Target, a cytotoxic translational repressor from a toxin-antitoxin system of an unclassified Nanohaloarchaea archaeon: MNYSFKETAKNSLEELDVDEVKEILRLIEEMIEEGFSHPKVKMIKERNGDWVYRLKVDRENTNHRVFLDYVEGDIKILDIMHRDVAYEGKYGNG
Starting binder, a nanobody: QVQLVESGGGLVQAGGSLRLSCAASGSIFGLYVEGWYRQAPGKQRELVAAITSIEIIHYADSVKGRFTLSRDNAKNTVYLQMNSLKPEDTAVYYCNVSYKRDYWGQGTQVTVSS

In silico complex, binder last:
Amino acid sequence: MNYSFKETAKNSLEELDVDEVKEILRLIEEMIEEGFSHPKVKMIKERNGDWVYRLKVDRENTNHRVFLDYVEGDIKILDIMHRDVAYEGKYGNG
Amino acid sequence: QVQLVESGGGLVQAGGSLRLSCAASGSIFGLYVEGWYRQAPGKQRELVAAITSIEIIHYADSVKGRFTLSRDNAKNTVYLQMNSLKPEDTAVYYCNVSYKRDYWGQGTQVTVSS
């Protein structure tokens, strides 16, 4: 199973502390190994009605939400946002 | 079993240069984050530079423009080129490989004399 990052997600990682990046990548790999039944993964409905997977990263100093799609056997990381702002736009209630 | 072998530390005069190397054993290299931390006596360990699996490189503000992190995936080795060294750079430098958990080298002493 391969995964890739959309440019928005890459830009978010560039702005995070390295310790936050480590925890986020660690949780992504954990999800890949366990599958989408992983307890931190949930399908949520975007404001526009589309479905997306959300990985919840809540560890020590890292409180982020990772939004991703699963298409044709590949995972695409769409956005990485701090929990305080993650649901203010397309992934929240309008 | 993961082993990290650090080299390249030593004593150098201010303004000089050193190149640190860290070779990782096993298949963990290049998967998450690799880099260097340092710890001076009486201080907390701090990030110096790190590179991610997606080629994003972070530098501490105190070393930007003077230190360069690079990675050779064929040799499972990460390098830290340290130029324009200052006495404030004196510390034990630790290689770090993060894959599922953090792996640390034993440390290599860098001493910059004035």

Numbering simply counts along each chain, so it won't match the usual antibody schemes. Everything here, structures and outcomes alike, is a model's computed view of the interface; none of it is a lab measurement.

The site is mostly helical. Its middle is basic, with Lys22 and Arg26 on the target. Around them lie greasy residues (Phe5, Leu13, Val18, Leu25) and acidic ones (Glu14, Glu29, Glu33). In the starting nanobody, CDR1 places Tyr32 against Leu25, Arg26 and Glu29, and Val33 against Lys22. CDR2 lays Ile54 on Phe5 and Ile56 on Lys10, Leu13 and Glu14, while Ala50 and His58 cover Val18 along with framework Leu47. CDR3 handles the charges: Asp102 pairs with Lys22 and Arg26, Lys100 pairs with Glu33, and Asn96 hydrogen-bonds to Lys22.

Each step below tries one or more swaps on the working design, meaning the best one so far.

### Step 1: Ser98→Glu

This CDR3 swap is expected to reduce affinity, so the working design stays as it is. Ser98 sits against the target's Lys22 and hydrogen-bonds to Arg26. The model finds no reliable placement for Glu98. An acid beside two basic residues sounds sensible, so charge matching alone doesn't explain the result.

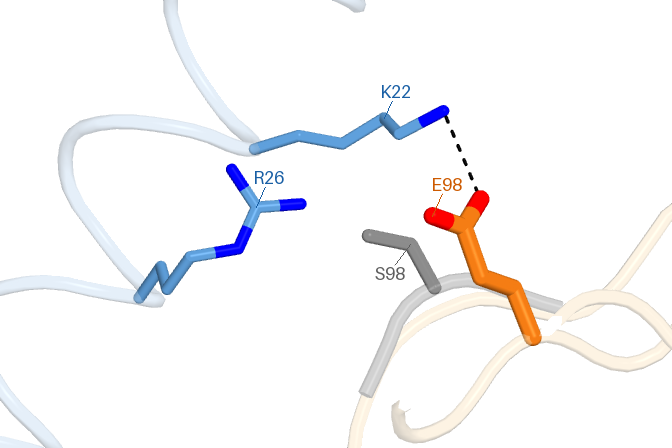
Ser98→Glu, with the old side chain in gray, the new one in orange, and the target's Lys22 and Arg26 in blue. Throughout, dashed lines are the polar contacts of just the one model drawn; a bond that most other predictions lack is treated as absent in the text.

### Step 2: Val33→Pro

In CDR1, this swap is predicted to be highly damaging, and the working design is unchanged. Val33 packs against the target's Lys22; the pose with Pro33 is too uncertain to read contacts from. A plausible reason is that proline's rigid ring disturbs the loop's backbone.

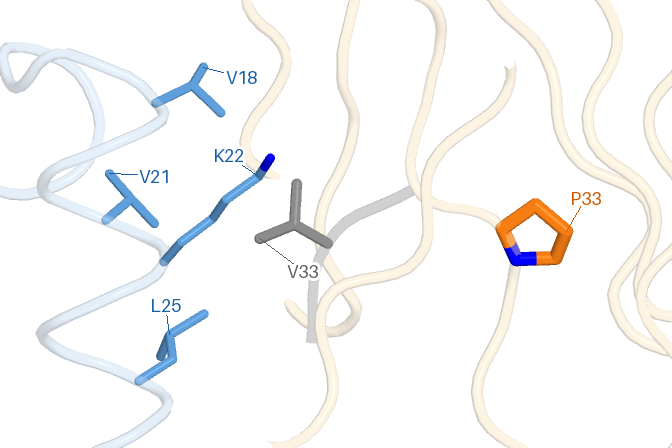
Val33→Pro, laid onto the earlier design's pose, near the target's Val18, Val21, Lys22 and Leu25.

### Step 3: Tyr32→Phe, Ile54→Asp, Ile56→Ser

Together, these three swaps are predicted to destabilize the complex strongly, and none is kept. Tyr32 covers Leu25, Arg26 and Glu29 on the target, Ile54 covers Phe5, and Ile56 covers Lys10, Leu13 and Glu14. None of the replacements gets a trustworthy position. Losing two greasy CDR2 side chains probably hurts, but the step can't separate the three effects.

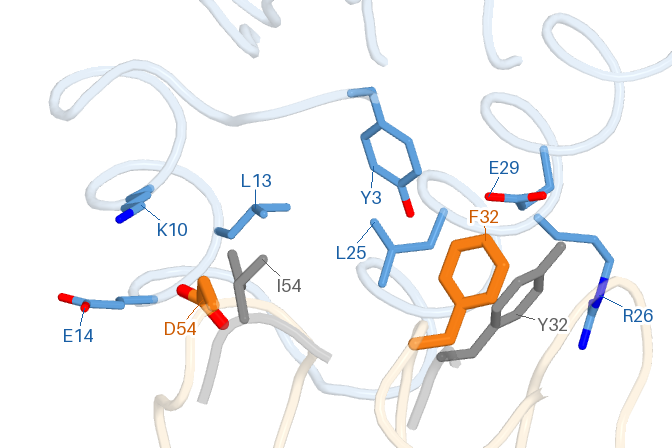
Tyr32→Phe and Ile54→Asp, with target residues including Tyr3, Lys10, Leu25, Arg26 and Glu29.

### Step 4: Asn96→Asp, Ser98→Gly, Asp102→Asn

This CDR3 trio is far inferior by the score, so the working design carries on without it. Asn96 and Ser98 hydrogen-bond to the target's Lys22 and Arg26 respectively, and Asp102 forms salt bridges with both. The model is unsure where the new residues go. Asn102 has no charge to offer those two basic residues, which may contribute, though the blame can't be divided.

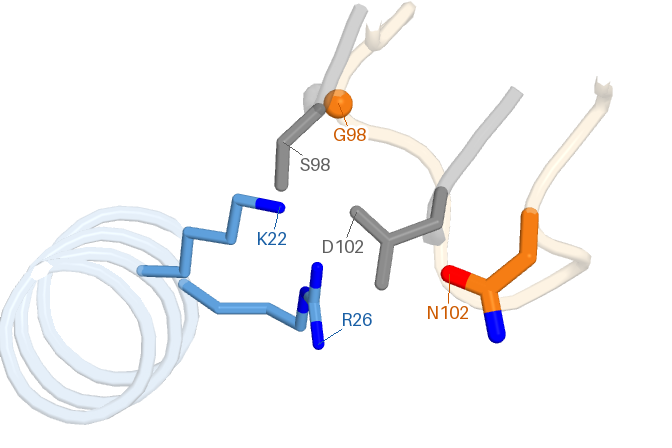
Ser98→Gly and Asp102→Asn, laid onto the earlier design's pose, near the target's Lys22 and Arg26.

### Step 5: Ala50→Leu, Ile54→Val, Ile56→Leu

All three CDR2 swaps keep the side chains greasy, yet the set is expected to reduce affinity and is dropped. Ala50 rests on the target's Val18, Ile54 on Phe5, and Ile56 on Lys10, Leu13 and Glu14. The new contacts can't be read with confidence. Leu50 is much larger than alanine and may crowd its surroundings, but nothing here isolates it.

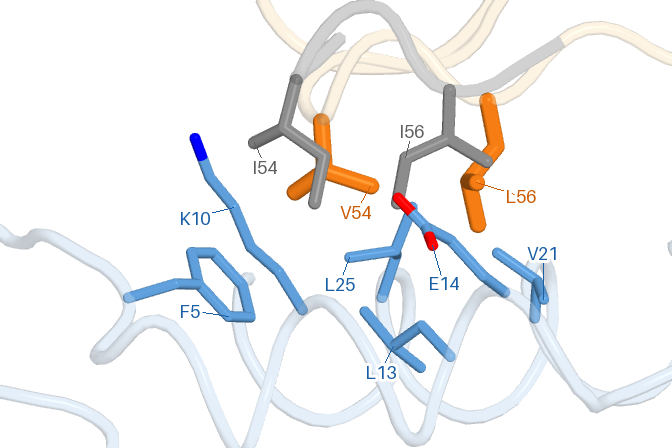
Ile56→Leu and Ile54→Val, with target residues including Phe5, Lys10, Leu13 and Glu14.

### Step 6: Tyr32→Ala, Val33→Ala, Asp102→Tyr

The combination is predicted to be severely damaging, and the working design holds. Tyr32 and Val33 lose most of their bulk where they meet Leu25, Arg26, Glu29 and Lys22 of the target, while Asp102 gives up the charge it pairs with Lys22 and Arg26. No dependable pose emerges. Less packing and a lost charge both fit the drop, in unknown proportions.

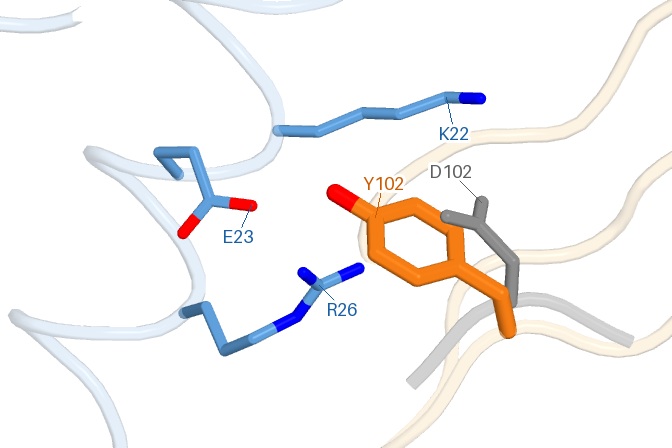
Asp102→Tyr, laid onto the earlier design's pose, near the target's Lys22, Glu23 and Arg26.

### Step 7: Tyr32→Gly, Val33→Ile, Ser98→Met

By the score this set is inferior, and the working design remains in place. Gly32 has no side chain to cover the target's Leu25, Arg26 and Glu29 as Tyr32 does. Ile33 and Met98 are bulkier than the residues they replace beside Lys22. With no settled placement for any of them, the cause stays open.

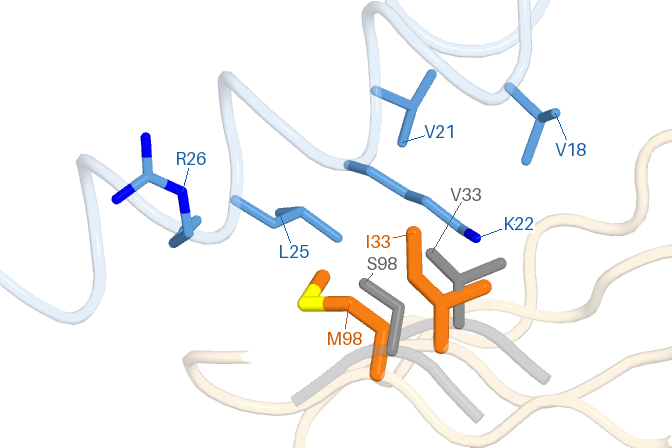
Val33→Ile and Ser98→Met, with target residues including Val18, Lys22, Leu25 and Arg26.

### Step 8: Ser98→Asp

Tried alone, this swap is predicted to destabilize the complex by a wide margin, so Ser98 stays. Like the glutamate of Step 1, Asp98 faces the target's Lys22 and Arg26 but gets no confident position. Both acids lose here, so perhaps this packed spot is a poor home for a charged group, whatever its neighbors.

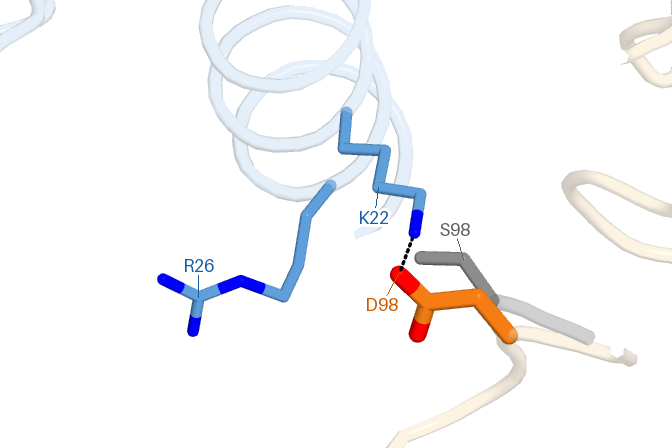
Ser98→Asp, with the target's Lys22 and Arg26.

### Step 9: Tyr32→His

Here the swap is predicted to be advantageous, and His32 enters the working design. His32 still packs against the target's Leu25 and Glu29 but no longer against Arg26. Elsewhere in the binder, Tyr99 gains a hydrogen bond to Glu29. That new bond may account for part of the gain.

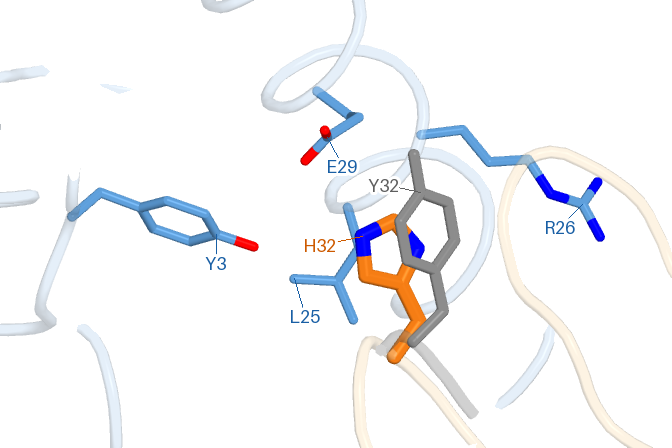
Tyr32→His, with the target's Tyr3, Leu25, Arg26 and Glu29.

### Step 10: Glu34→Arg, Ile56→Val, Ser98→Ala

This trio is expected to enhance affinity greatly, and all three swaps join the working design. Val56 keeps Ile56's contacts with the target's Lys10, Leu13 and Glu14. Ala98 keeps the packing on Lys22 but gives up the hydrogen bond to Arg26. Position 34 has no steady target contact before or after.

The larger change is in CDR1, where the unedited Leu31 now packs on Tyr3, Phe5 and Leu25. In exchange, His32 loses its packing on Leu25, Tyr99 its bond to Glu29, and Asp102 its salt bridge with Arg26. Greasy contact through Leu31 may outweigh those losses, but which swap brings it about is unknown.

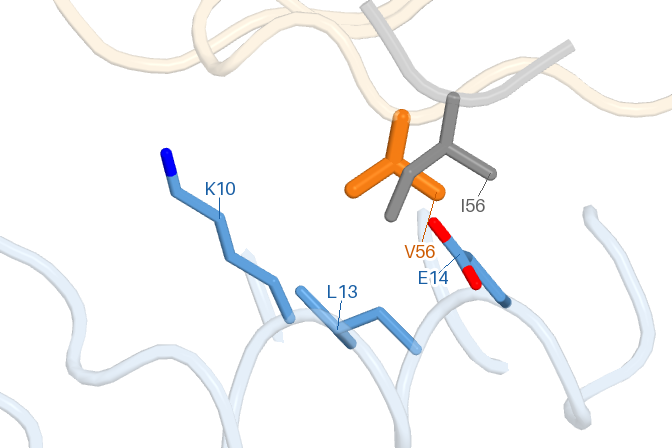
Ile56→Val, with the target's Lys10, Leu13 and Glu14.

### Step 11: Leu31→Asp

The swap is predicted to be very damaging, and Leu31 is kept. Leu31 packs on the target's Tyr3, Phe5, Leu25 and Ile28, and its backbone hydrogen-bonds to Glu29. Asp31 bonds to Tyr3 and keeps the backbone link, but loses Phe5 and Ile28 and brings a negative charge close to Glu29. Lost greasy contact plus like-charge repulsion is a reasonable reading.

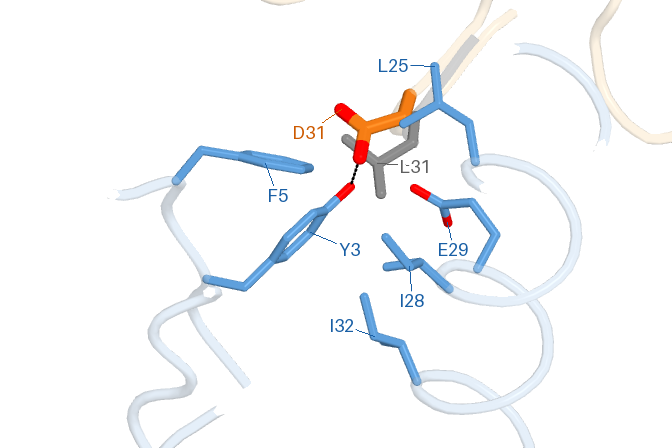
Leu31→Asp, with target residues including Tyr3, Phe5, Leu25, Ile28 and Glu29.

### Step 12: Thr52→Ile

Affinity is expected to fall with this CDR2 swap, so Thr52 remains. Thr52 packs on the target's Leu25, whereas Ile52 packs on Val21. Nearby, Val56 loses Lys10 and Leu13, and His58 loses its side-chain hydrogen bond to the backbone of Glu14. Leu31 gains contacts with Tyr3 and Glu29. The bulkier isoleucine may be shifting its CDR2 neighbors.

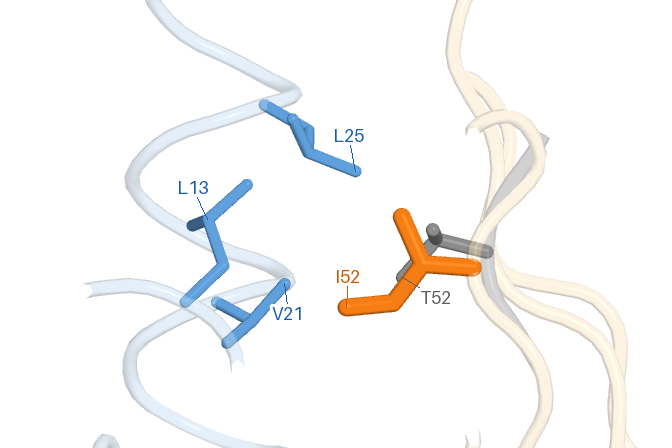
Thr52→Ile, with the target's Leu13, Val21 and Leu25.

### Step 13: Leu31→Phe, Ala98→Thr, Asp102→Glu

The three together are far inferior by the score, and the working design is untouched. The contacts look healthy, though. Phe31 keeps all of Leu31's partners and adds the target's Ile32, Thr98 adds a hydrogen bond to Lys22, and Glu102 keeps the salt bridge with Lys22. Lys100 also gains packing on Glu29. Nothing in this list explains the drop, a reminder that more contacts don't guarantee a better prediction.

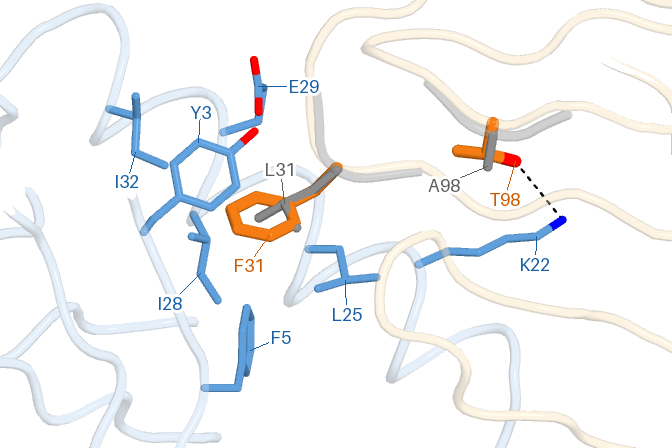
Leu31→Phe and Ala98→Thr, with target residues including Phe5, Lys22, Leu25, Glu29 and Ile32.

### Step 14: Phe29→Ser, His32→Tyr, Glu55→Asp

As a group, these swaps are predicted to be tolerated, with essentially no change, and they aren't carried forward. Positions 29 and 55 have no steady contact with the target, and residue 32 only grazes Leu25 as either His or Tyr. Ile54 picks up packing on Lys10. Edits this far from the target's surface would be expected to matter little.

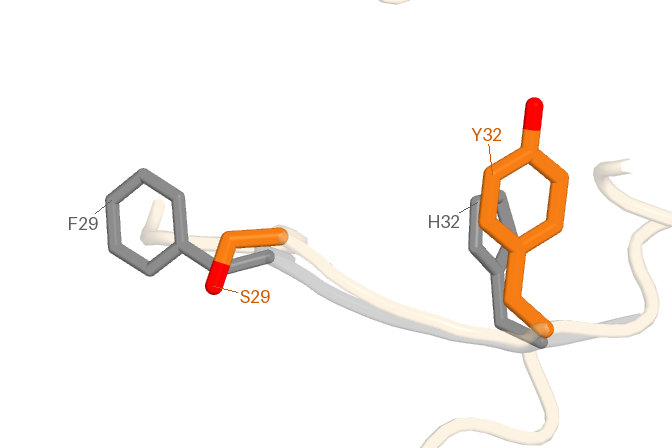
His32→Tyr and Phe29→Ser, with no target residue close enough to be drawn.

### Step 15: Asn96→Asp

On its own, this swap is predicted to be damaging, and Asn96 stays. Asn96 hydrogen-bonds to the target's Lys22. Asp96 forms a salt bridge with that lysine instead, but Asp102 loses its own. The two acids may be competing for one lysine, leaving little net gain.

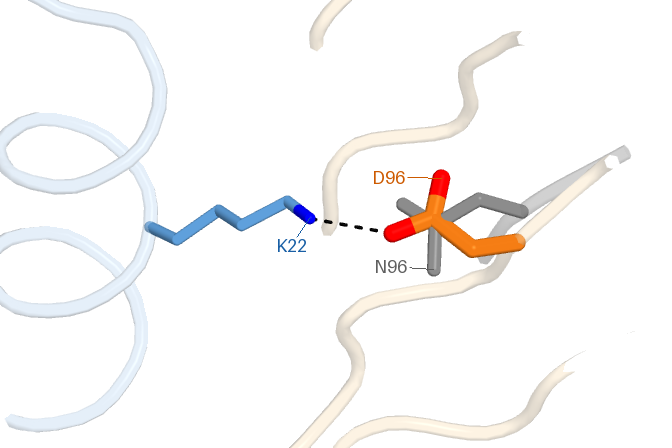
Asn96→Asp, with the target's Lys22.

### Step 16: Glu55→Asp

This CDR2 swap is predicted to be neutral, and the working design keeps Glu55. Neither acid reaches the target steadily. Ile54 again gains packing on Lys10, without visible benefit. Shortening a side chain that makes no contact, with its charge preserved, plausibly changes little.

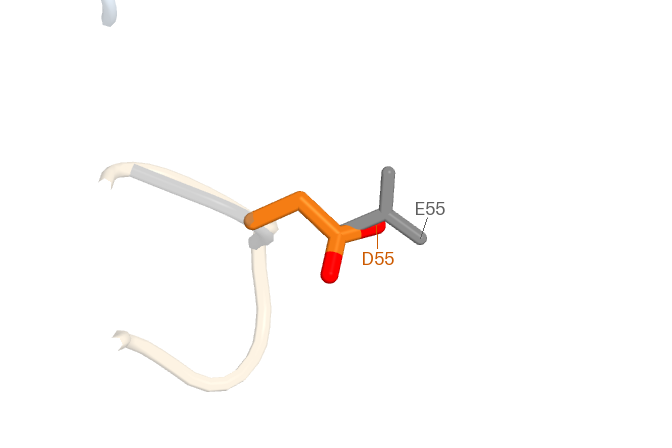
Glu55→Asp, with no target residue close enough to be drawn.

### Step 17: Ile54→His

The prediction is a loss of affinity, so Ile54 is retained. His54 still covers the target's Phe5 and adds Tyr3, while Lys100 and Asp102 both gain contacts with Arg26. Against that, His58 loses its hydrogen bond to the backbone of Glu14. Histidine is more polar than isoleucine, which may suit this greasy patch less well.

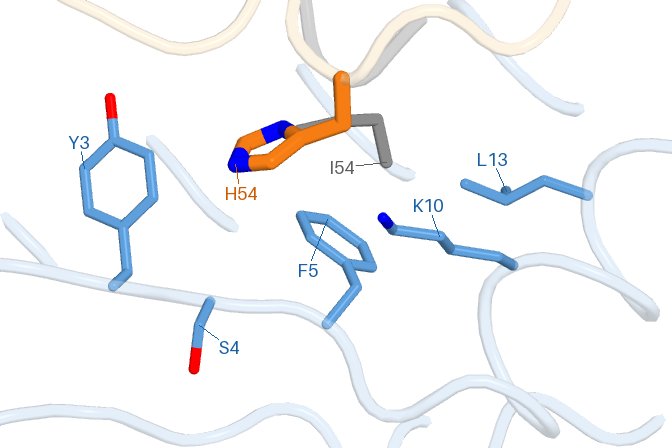
Ile54→His, with target residues including Tyr3, Phe5, Lys10 and Leu13.

### Step 18: His32→Tyr

Reverting this position is predicted to make no real difference, and His32 stays by default. Either residue just brushes the target's Leu25. The advantage histidine shows in Step 9 doesn't reappear here, perhaps because position 32 now has so little contact to lose.

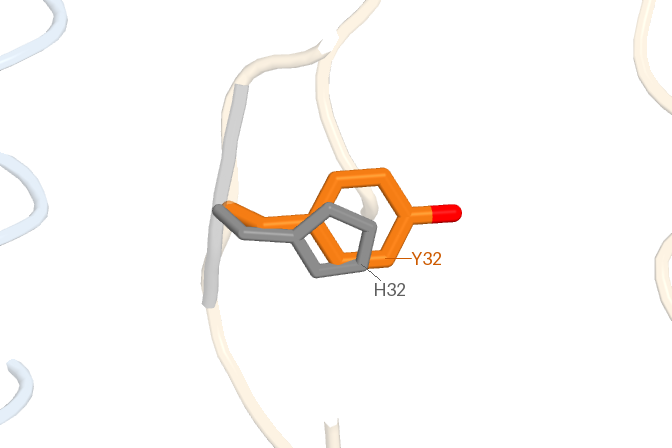
His32→Tyr, with no target residue close enough to be drawn.

### Step 19: Tyr99→Lys

The complex is predicted to be about equally stable with this CDR3 swap, so Tyr99 remains. Tyr99 makes only marginal contact with the target's Glu29. Lys99 hydrogen-bonds to Arg26 through its backbone, and Asp102 regains a salt bridge with Arg26. Those additions don't register as a gain, and the contacts don't say why.

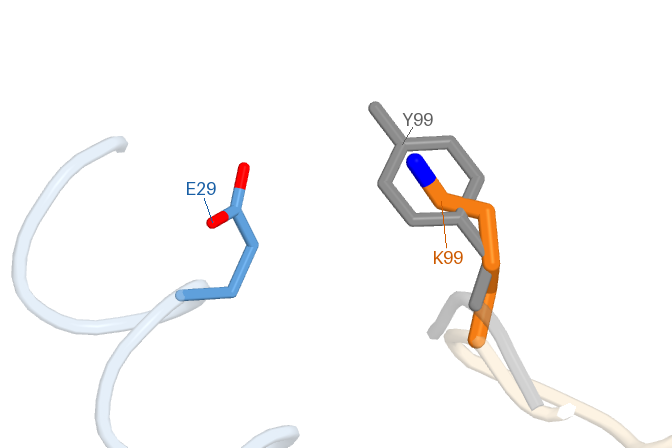
Tyr99→Lys, with the target's Glu29.

### Where the design ends up

The best design is the one from Step 10. It carries Tyr32→His, Glu34→Arg, Ile56→Val and Ser98→Ala, and is predicted to be far superior to the start.

Final binder: QVQLVESGGGLVQAGGSLRLSCAASGSIFGLHVRGWYRQAPGKQRELVAAITSIEVIHYADSVKGRFTLSRDNAKNTVYLQMNSLKPEDTAVYYCNVAYKRDYWGQGTQVTVSS

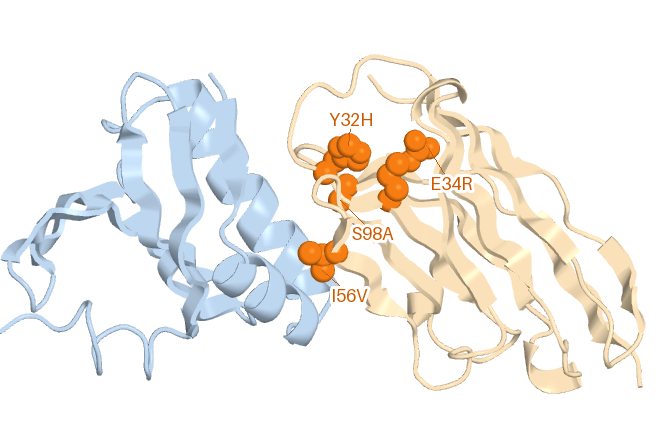
The whole final complex, with the target in pale blue, the binder in pale orange, and the side chains that differ from the start as orange spheres.

### What this target wants from a binder

The predictions favor a greasy CDR1 and CDR2 surface. Position 31 wants leucine against the target's Tyr3, Phe5, Leu25 and Ile28; aspartate there is strongly disfavored, and phenylalanine appears only in a losing group. Position 54 favors isoleucine over histidine. At 56, valine sits in the winning set, while serine and leucine occur only in losing ones. Keep Thr52 rather than isoleucine, and avoid proline at 33.

Around the target's Lys22, the predictions favor restraint. Position 98 looks best small and uncharged: both acids lose alone, and alanine arrives with the large gain, though in company. Glycine, threonine and methionine there all come in losing groups, so small size alone is no guarantee. Asparagine beats aspartate at 96, leaving Asp102 to pair with Lys22. Every replacement of Asp102 sits in a losing group, so keeping it is prudent, not proven. Lys100 pairs with Glu33 and His58 bonds to the target's backbone; neither is ever swapped.

Positions 32, 55 and 99 tolerate the single swaps tried on the later working design, which makes them candidates for tuning other properties.